# Mutating a nanobody against a Corynebacterium MmcQ/YjbR protein

The target is an MmcQ/YjbR family DNA-binding protein from Corynebacterium.

Target sequence: MSLSPSLHSLVRDVALQQANAEEMPFAGTWEAFKVKGKWFALLGMLNGKQILNVKVDPFEGERLRETYRGITPGYHMNKRHWITITEGEDVPAELVKELVVDSYRLVSGL

Starting nanobody: EVQLVESGGGVVQPGGSLRLSCVASRIPLSLRSTAWYRQTPGNQRDWLATIYASGLKLYADSVKGRFTVSRDNAKNTVYLQMNSLRPEDTALYYCRDSQWGYWGQGTLVTVSS

Folding the sequences together gives this model.
Amino acid sequence: MSLSPSLHSLVRDVALQQANAEEMPFAGTWEAFKVKGKWFALLGMLNGKQILNVKVDPFEGERLRETYRGITPGYHMNKRHWITITEGEDVPAELVKELVVDSYRLVSGL
Amino acid sequence: EVQLVESGGGVVQPGGSLRLSCVASRIPLSLRSTAWYRQTPGNQRDWLATIYASGLKLYADSVKGRFTVSRDNAKNTVYLQMNSLRPEDTALYYCRDSQWGYWGQGTLVTVSS
């Protein structure tokens, strides 16, 4: 049993707190979170690890990819505007929460 | 129209302090992240600090302990407090909003005796 929440559990909690956020299954085992019909967070698996895709400002994305081993260009997404966060690396939980909120704001225009 | 305006730059001696301001029009900075960058001639812009919607703050290693980012929601302003300034901090300083991706025109900081 994990003593701390998984990446997916953490992200679900934050994403569902956002106004008008809708969760839906995607591609079998993946989950998508939408606002105004657009994705702002996607949860999946890659190489046996949980991953999160979020939308990001391109300059912020570049800085994040340079700073964190666990942040890479968006898996199956536009690489300039999306990043992938991989569980079990160097990305703090508090930063994951902020990145989900920022993605929500980017997509919703709020 | 949305604008970000940096101010507070100037000439200061090594070891001195300056506070830069980034004032936004028509968008609330409290709901998003704002970042500070700087640029010297012939170089790419370097990230310095980000303040997130929650108030979480991150810093580049080069400025940790010397620079502090903060936000005053009532004034819709993000600040960069710069202490213990060094000649290598001489640069044009910019703020950037994560949602709209705008750059301001920058404010010049010169650190020299």

All structures and binding outcomes here are computed predictions, not measurements.

## 1. S33M/A53V/R96L

In the starting binder, Ser33 (CDR1) hydrogen-bonds to target Asp102, and Ala53 (CDR2) grazes target Glu98. Arg96 (CDR3) forms a salt bridge with target Asp57 and rests against Phe59.

Incorporating S33M/A53V/R96L is predicted to reduce affinity sharply. The mutant has no reliable docked position. Losing two polar partners for target aspartates is a plausible cause, though the three mutations cannot be separated here. The starting design remains the parent, the best so far and the base for the next mutant.

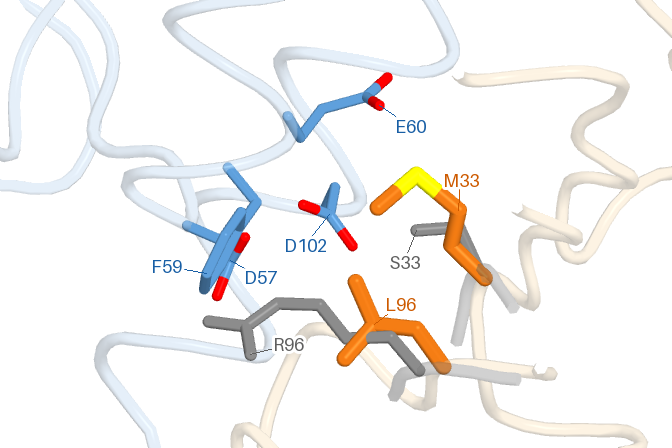
R96L and S33M near target Asp57, Phe59, Glu60 and Asp102, with old side chains gray, new ones orange and target residues blue. Dashes in these pictures mark polar contacts in a single prediction; the text counts only contacts that most of the models share.

## 2. Y52W

Binder Tyr52 in CDR2 hydrogen-bonds to target Glu60 and Arg63 while lying against Leu95 and Glu98.

Set against the parent, the modelled affinity of Y52W comes out far behind, and no convincing binding mode emerges. Tryptophan is still aromatic, but it is bulkier and lacks a hydroxyl that can both donate and accept hydrogen bonds, so it probably suits neither the space nor the partners.

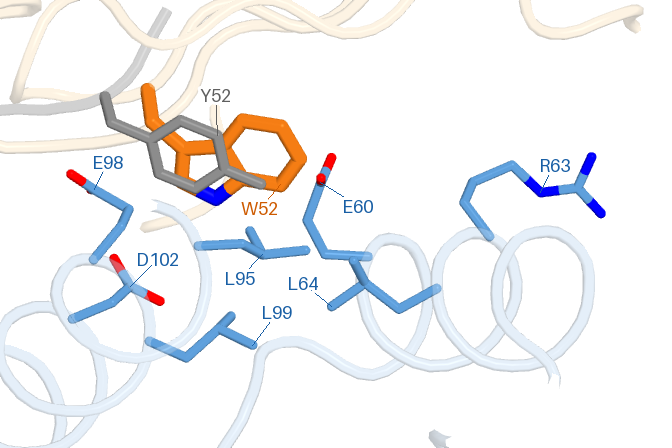
Y52W among target residues including Glu60, Arg63, Leu95 and Glu98.

## 3. R96T

This mutation replaces only binder Arg96, the partner of target Asp57 and Phe59.

The R96T mutant shows much poorer predicted binding. Thr96 keeps no consistent contact with the target. A short, neutral side chain presumably cannot reach the phenyl ring or replace the charge pairing.

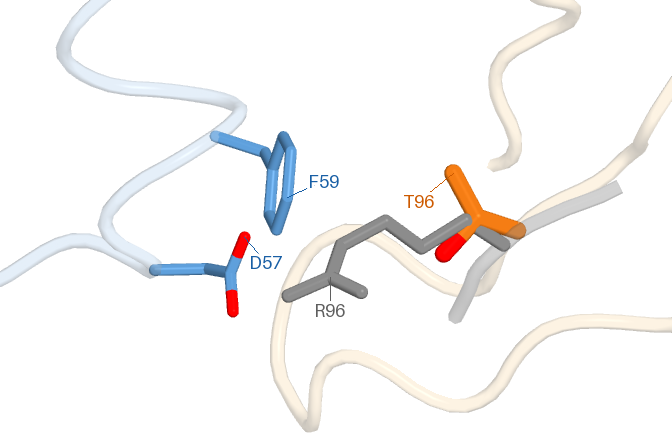
R96T beside target Asp57 and Phe59.

## 4. S54T

Binder Ser54 in CDR2 makes a hydrogen bond to target Glu98.

In the model, S54T behaves about like the parent and is not carried forward. Thr54 keeps the bond and leans on Glu98, and the backbones of binder residues 54 and 56 now bond to that glutamate too. The extra contacts bring no evident gain, suggesting that serine's hydroxyl already does what is needed.

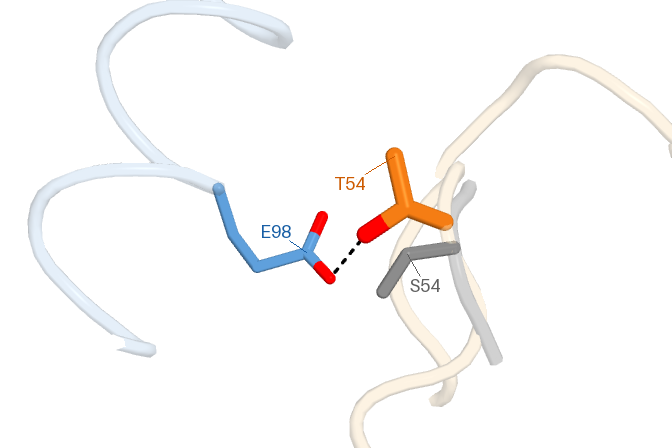
S54T next to target Glu98.

## 5. S98N

The binder's own residue 98, a serine in CDR3, only brushes target Asp57, Asp102 and Leu106.

Incorporating S98N is expected to boost affinity, and this mutant becomes the parent. Asn98 sits against target Asp57. Its longer polar side chain may fill a small gap beside the Arg96 salt bridge, although no new hydrogen bond appears.

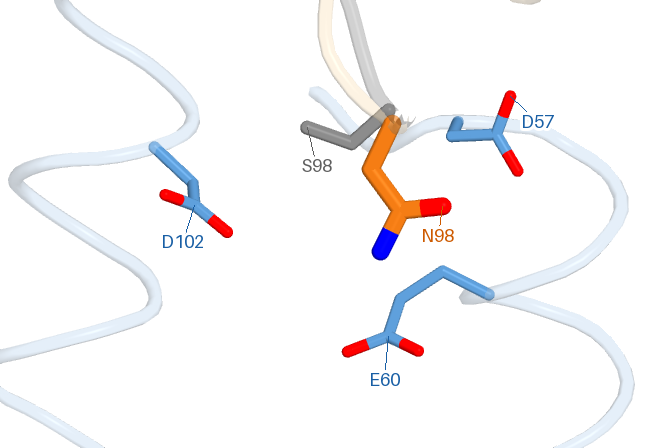
S98N with target Asp57, Glu60 and Asp102.

## 6. L56R/L58E/Q99M

In CDR2, binder Leu56 contacts target Glu94 and Glu98, and binder Leu58 contacts target Leu95. Gln99 in CDR3 lies along target Arg105 and hydrogen-bonds to the backbones of Arg105 and Leu110.

The computed affinity falls far behind the parent's. Arg56 touches Glu98, Met99 touches target Gly109 and Leu110, and Glu58 keeps Leu95 while adding a salt bridge to target Arg63 and a hydrogen bond to Tyr68. Binder Tyr37 bonds to the target Phe59 backbone, and binder Thr50 switches from Arg63 to Glu60. The new polar bonds may not repay the loss of two leucines and the original bonds, but no single mutation can be blamed.

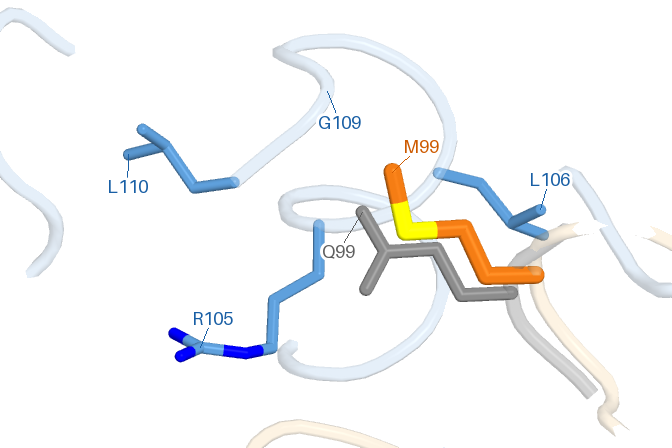
Q99M near target Arg105, Leu106, Gly109 and Leu110.

## 7. Q99I

Here binder Gln99 changes alone, from the amide that bonds to the backbones of target Arg105 and Leu110 to a branched hydrocarbon.

The Q99I mutant shows better predicted binding, so the parent now carries S98N/Q99I. Ile99 nestles against Asp102, Arg105 and Leu106 on a target helix. Covering the leucine and the nonpolar stems of its charged neighbours seems worth more than hydrogen bonds for which water can compete.

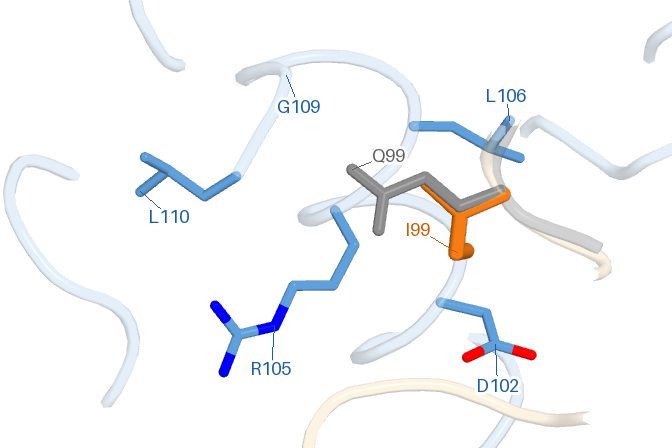
Q99I with target Asp102, Arg105, Leu106, Gly109 and Leu110.

## 8. L31Q/L56R/R96Y

Binder Leu31 in CDR1 rests on target Arg105 and bonds to it through its own backbone. Binder Leu56 covers target Glu94 and Glu98, while Arg96 engages target Asp57 and Phe59.

This mutant is modelled as a severely compromised binder. Gln31 keeps only the backbone bond, and Arg56 touches only Glu94. Tyr96 contacts both of arginine's partners and hydrogen-bonds to Asp57, but carries no charge. Given R96T, the missing salt bridge is a likely contributor, though the other mutations may add to the loss.

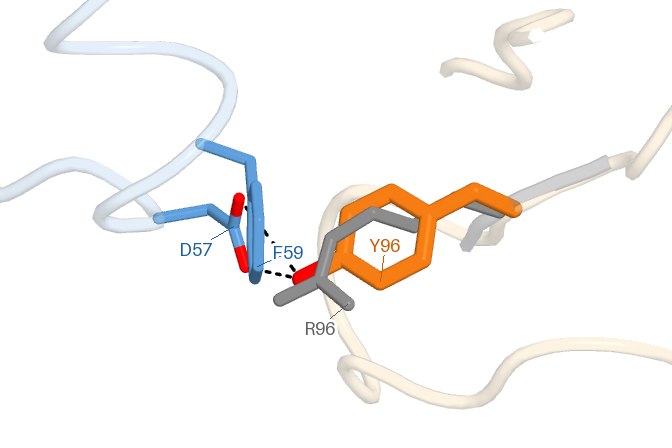
R96Y against target Asp57 and Phe59.

## 9. S54D

Binder Ser54, whose hydroxyl bonds to target Glu98, becomes aspartate.

Incorporating S54D is predicted to cut affinity heavily, and the complex can no longer be placed with confidence. The likely reason is repulsion between the new carboxylate and Glu98. That fits the tolerance for threonine, which is neutral and still donates a hydrogen bond.

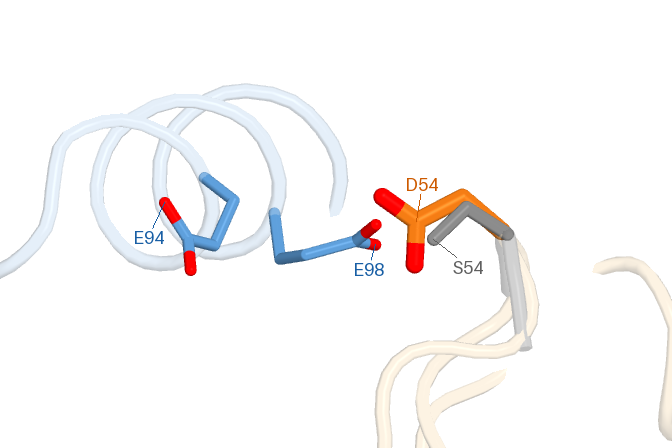
S54D laid onto the parent's pose, near target Glu94 and Glu98.

## 10. L56I/L58H/G101E

Binder Leu56 and Leu58 together cover target Glu94, Leu95 and Glu98. Gly101 in CDR3 has only a glancing contact with target Asp57.

Compared with the parent, predicted affinity comes out far lower. Ile56 retains only Glu98, His58 stays on Leu95, and Glu101 skims target His81. Binder Tyr37 gains contact with Phe59, but Thr50 loses its bond to target Arg63 and Ile99 leaves Asp102. Altered CDR2 packing or an added negative charge near an acidic surface could be shifting the binder.

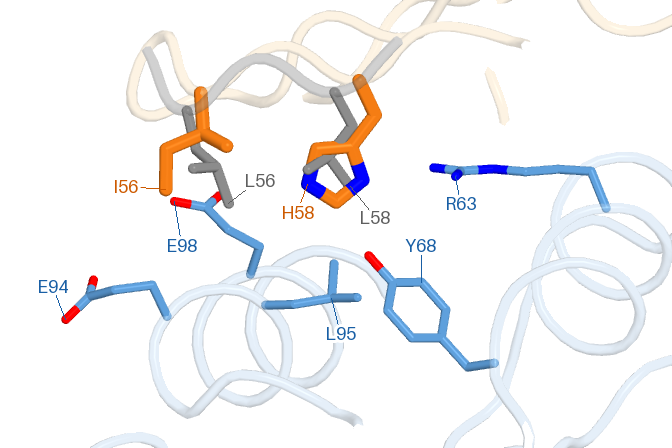
L58H and L56I with target Arg63, Tyr68, Glu94, Leu95 and Glu98.

## 11. S33I

Binder Ser33, the hydrogen-bond partner of target Asp102, is now mutated by itself.

The S33I mutant shows far poorer computed binding. Ile33 presses on Asp102 without bonding to it. Binder Leu56 picks up target Leu95, but the Thr50 bond to Arg63 and the Ile99 contact with Asp102 disappear. A bulky nonpolar group probably leaves the carboxylate unsatisfied and crowds the interface.

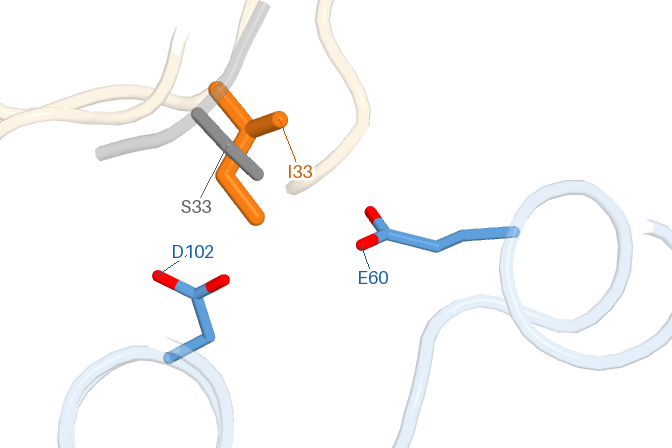
S33I beside target Glu60 and Asp102.

## 12. L31V/Y52P/I99V

Binder Leu31 and Ile99 both contact target Arg105, with Ile99 also covering Asp102 and Leu106. Binder Tyr52 links target Glu60 and Arg63 with Leu95 and Glu98.

In the prediction, this mutant behaves as a much weaker binder with no dependable pose. Proline removes the ring and hydroxyl and may distort CDR2. That makes Y52P the leading suspect in light of Y52W, although neither valine is tested alone.

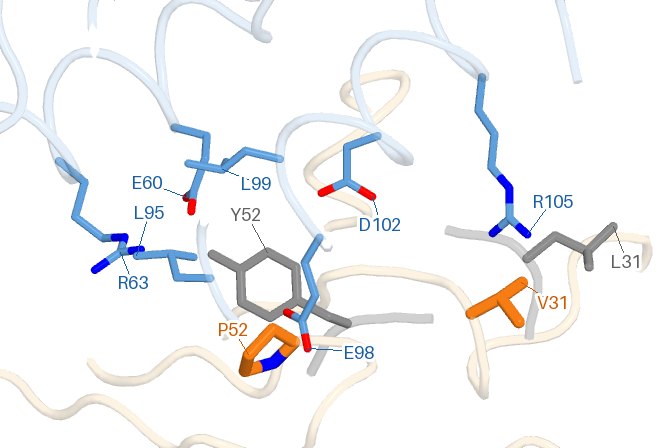
Y52P and L31V with target residues including Glu60, Arg63, Leu95, Glu98 and Arg105.

## 13. N98G

In the current parent, binder Asn98 makes only light contact with target Asp57, Glu60 and Leu106.

Incorporating N98G is expected to reduce affinity, so asparagine stays. Gly98 still grazes Asp57 and Leu106, and binder Tyr37 gains contact with target Phe59. These small changes do not explain the drop. Since asparagine outperforms both serine and glycine, it may help by filling space or steadying CDR3.

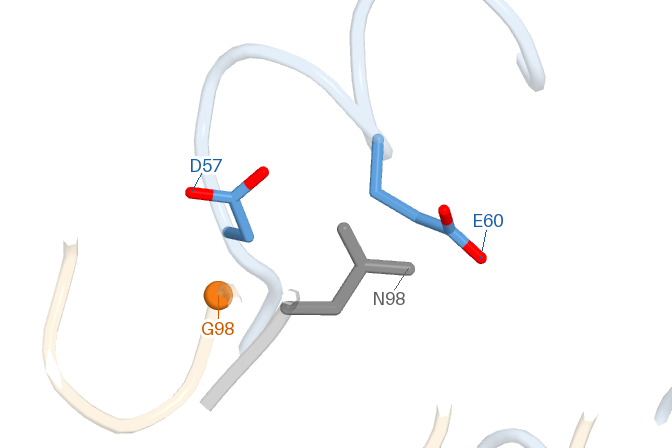
N98G near target Asp57 and Glu60.

## 14. L31S

Binder Leu31 meets target Arg105 through both packing and a backbone hydrogen bond.

The modelled affinity of L31S comes out about even with the parent, which is retained. Ser31 loses the packing but keeps the backbone bond, and binder Leu56 gains target Leu95. The side chain at position 31 apparently contributes little.

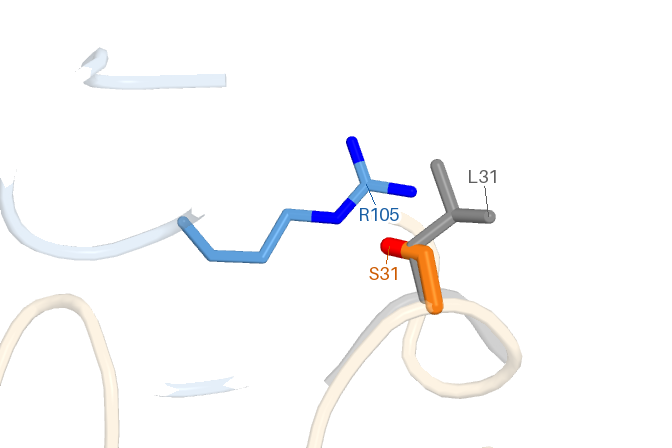
L31S next to target Arg105.

## 15. R96N

Binder Arg96 still lies against target Asp57 and Phe59, pairing its charge with the aspartate.

The R96N mutant shows much poorer predicted binding. Asn96 scarcely reaches Asp57, and a new contact between binder Leu56 and target Leu95 does not compensate. Every replacement tried at position 96 is neutral in charge and belongs to a mutant that fares badly, which suggests a need for positive charge on a long side chain.

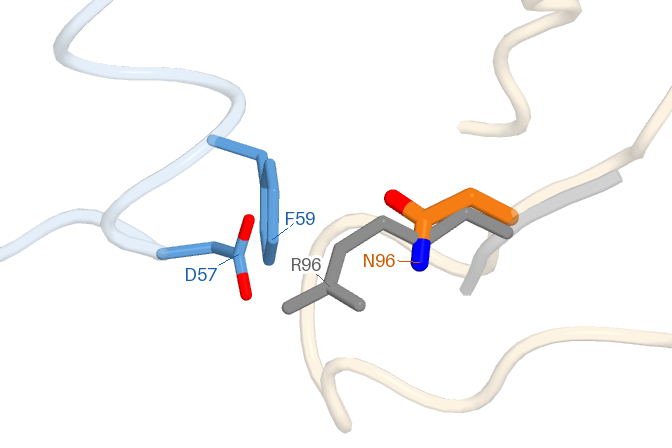
R96N with target Asp57 and Phe59.

## 16. P28I/A53G/W100S

Binder Pro28 in CDR1 has no lasting target contact. Ala53 in CDR2 just reaches target Glu98, and Trp100 in CDR3 brushes target Gly109.

This mutant is modelled as an improved binder and becomes the parent. Neither Ile28 nor Ser100 holds a target contact, Gly53 still grazes Glu98, and binder Leu56 gains target Leu95. That contact also appears in mutants that do not improve, so the contacts leave the gain unexplained. The loops may settle more comfortably, but no one mutation can take the credit.

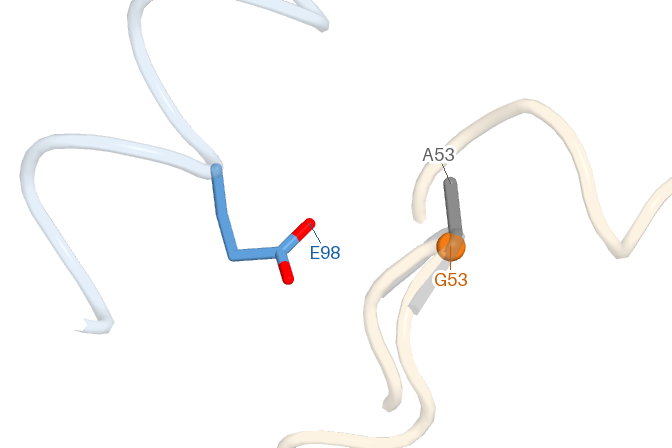
A53G beside target Glu98.

## The final design and what the target wants

The best design overall is P28I/A53G/S98N/Q99I/W100S, predicted to bind far better than the start, with a confidently modelled interface.

Final sequence: EVQLVESGGGVVQPGGSLRLSCVASRIILSLRSTAWYRQTPGNQRDWLATIYGSGLKLYADSVKGRFTVSRDNAKNTVYLQMNSLRPEDTALYYCRDNISGYWGQGTLVTVSS

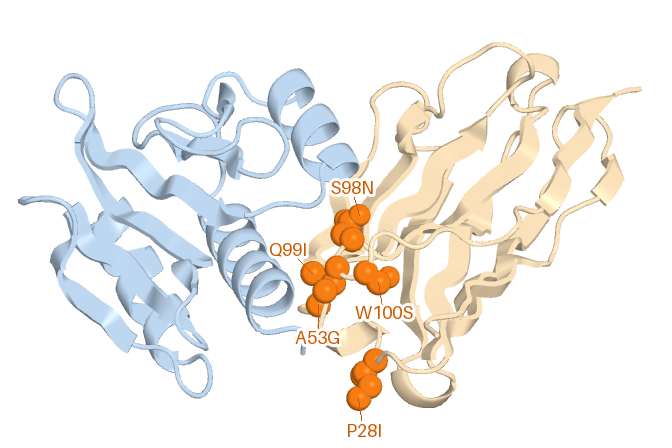
The final complex, with the target pale blue, the binder pale orange and side chains that differ from the start as orange spheres.

The site is largely helical and rich in acidic residues, and the predictions favor giving those carboxylates well-fitted partners. On the binder, that means arginine at 96 for target Asp57 and nearby Phe59, tyrosine at 52 for Glu60 and Arg63, serine at 33 for Asp102, and serine or threonine at 54 for Glu98.

Around these anchors, the predictions favor binder Ile99 against the helix bearing target Leu106, and binder Asn98 near Asp57. Binder Leu56 and Leu58 are sensible to keep over target Leu95, though they are only changed in combinations. Binder Trp47 and Thr50 meet target Arg63, and binder Trp103 meets Phe59, but none of these is tested. Position 31 tolerates serine, with its backbone bond intact.

The predictions argue against a neutral residue at 96, an acid at 54, a bulky hydrophobe at 33, and replacing Tyr52. Extra hydrogen bonds alone are no assurance of better predicted binding.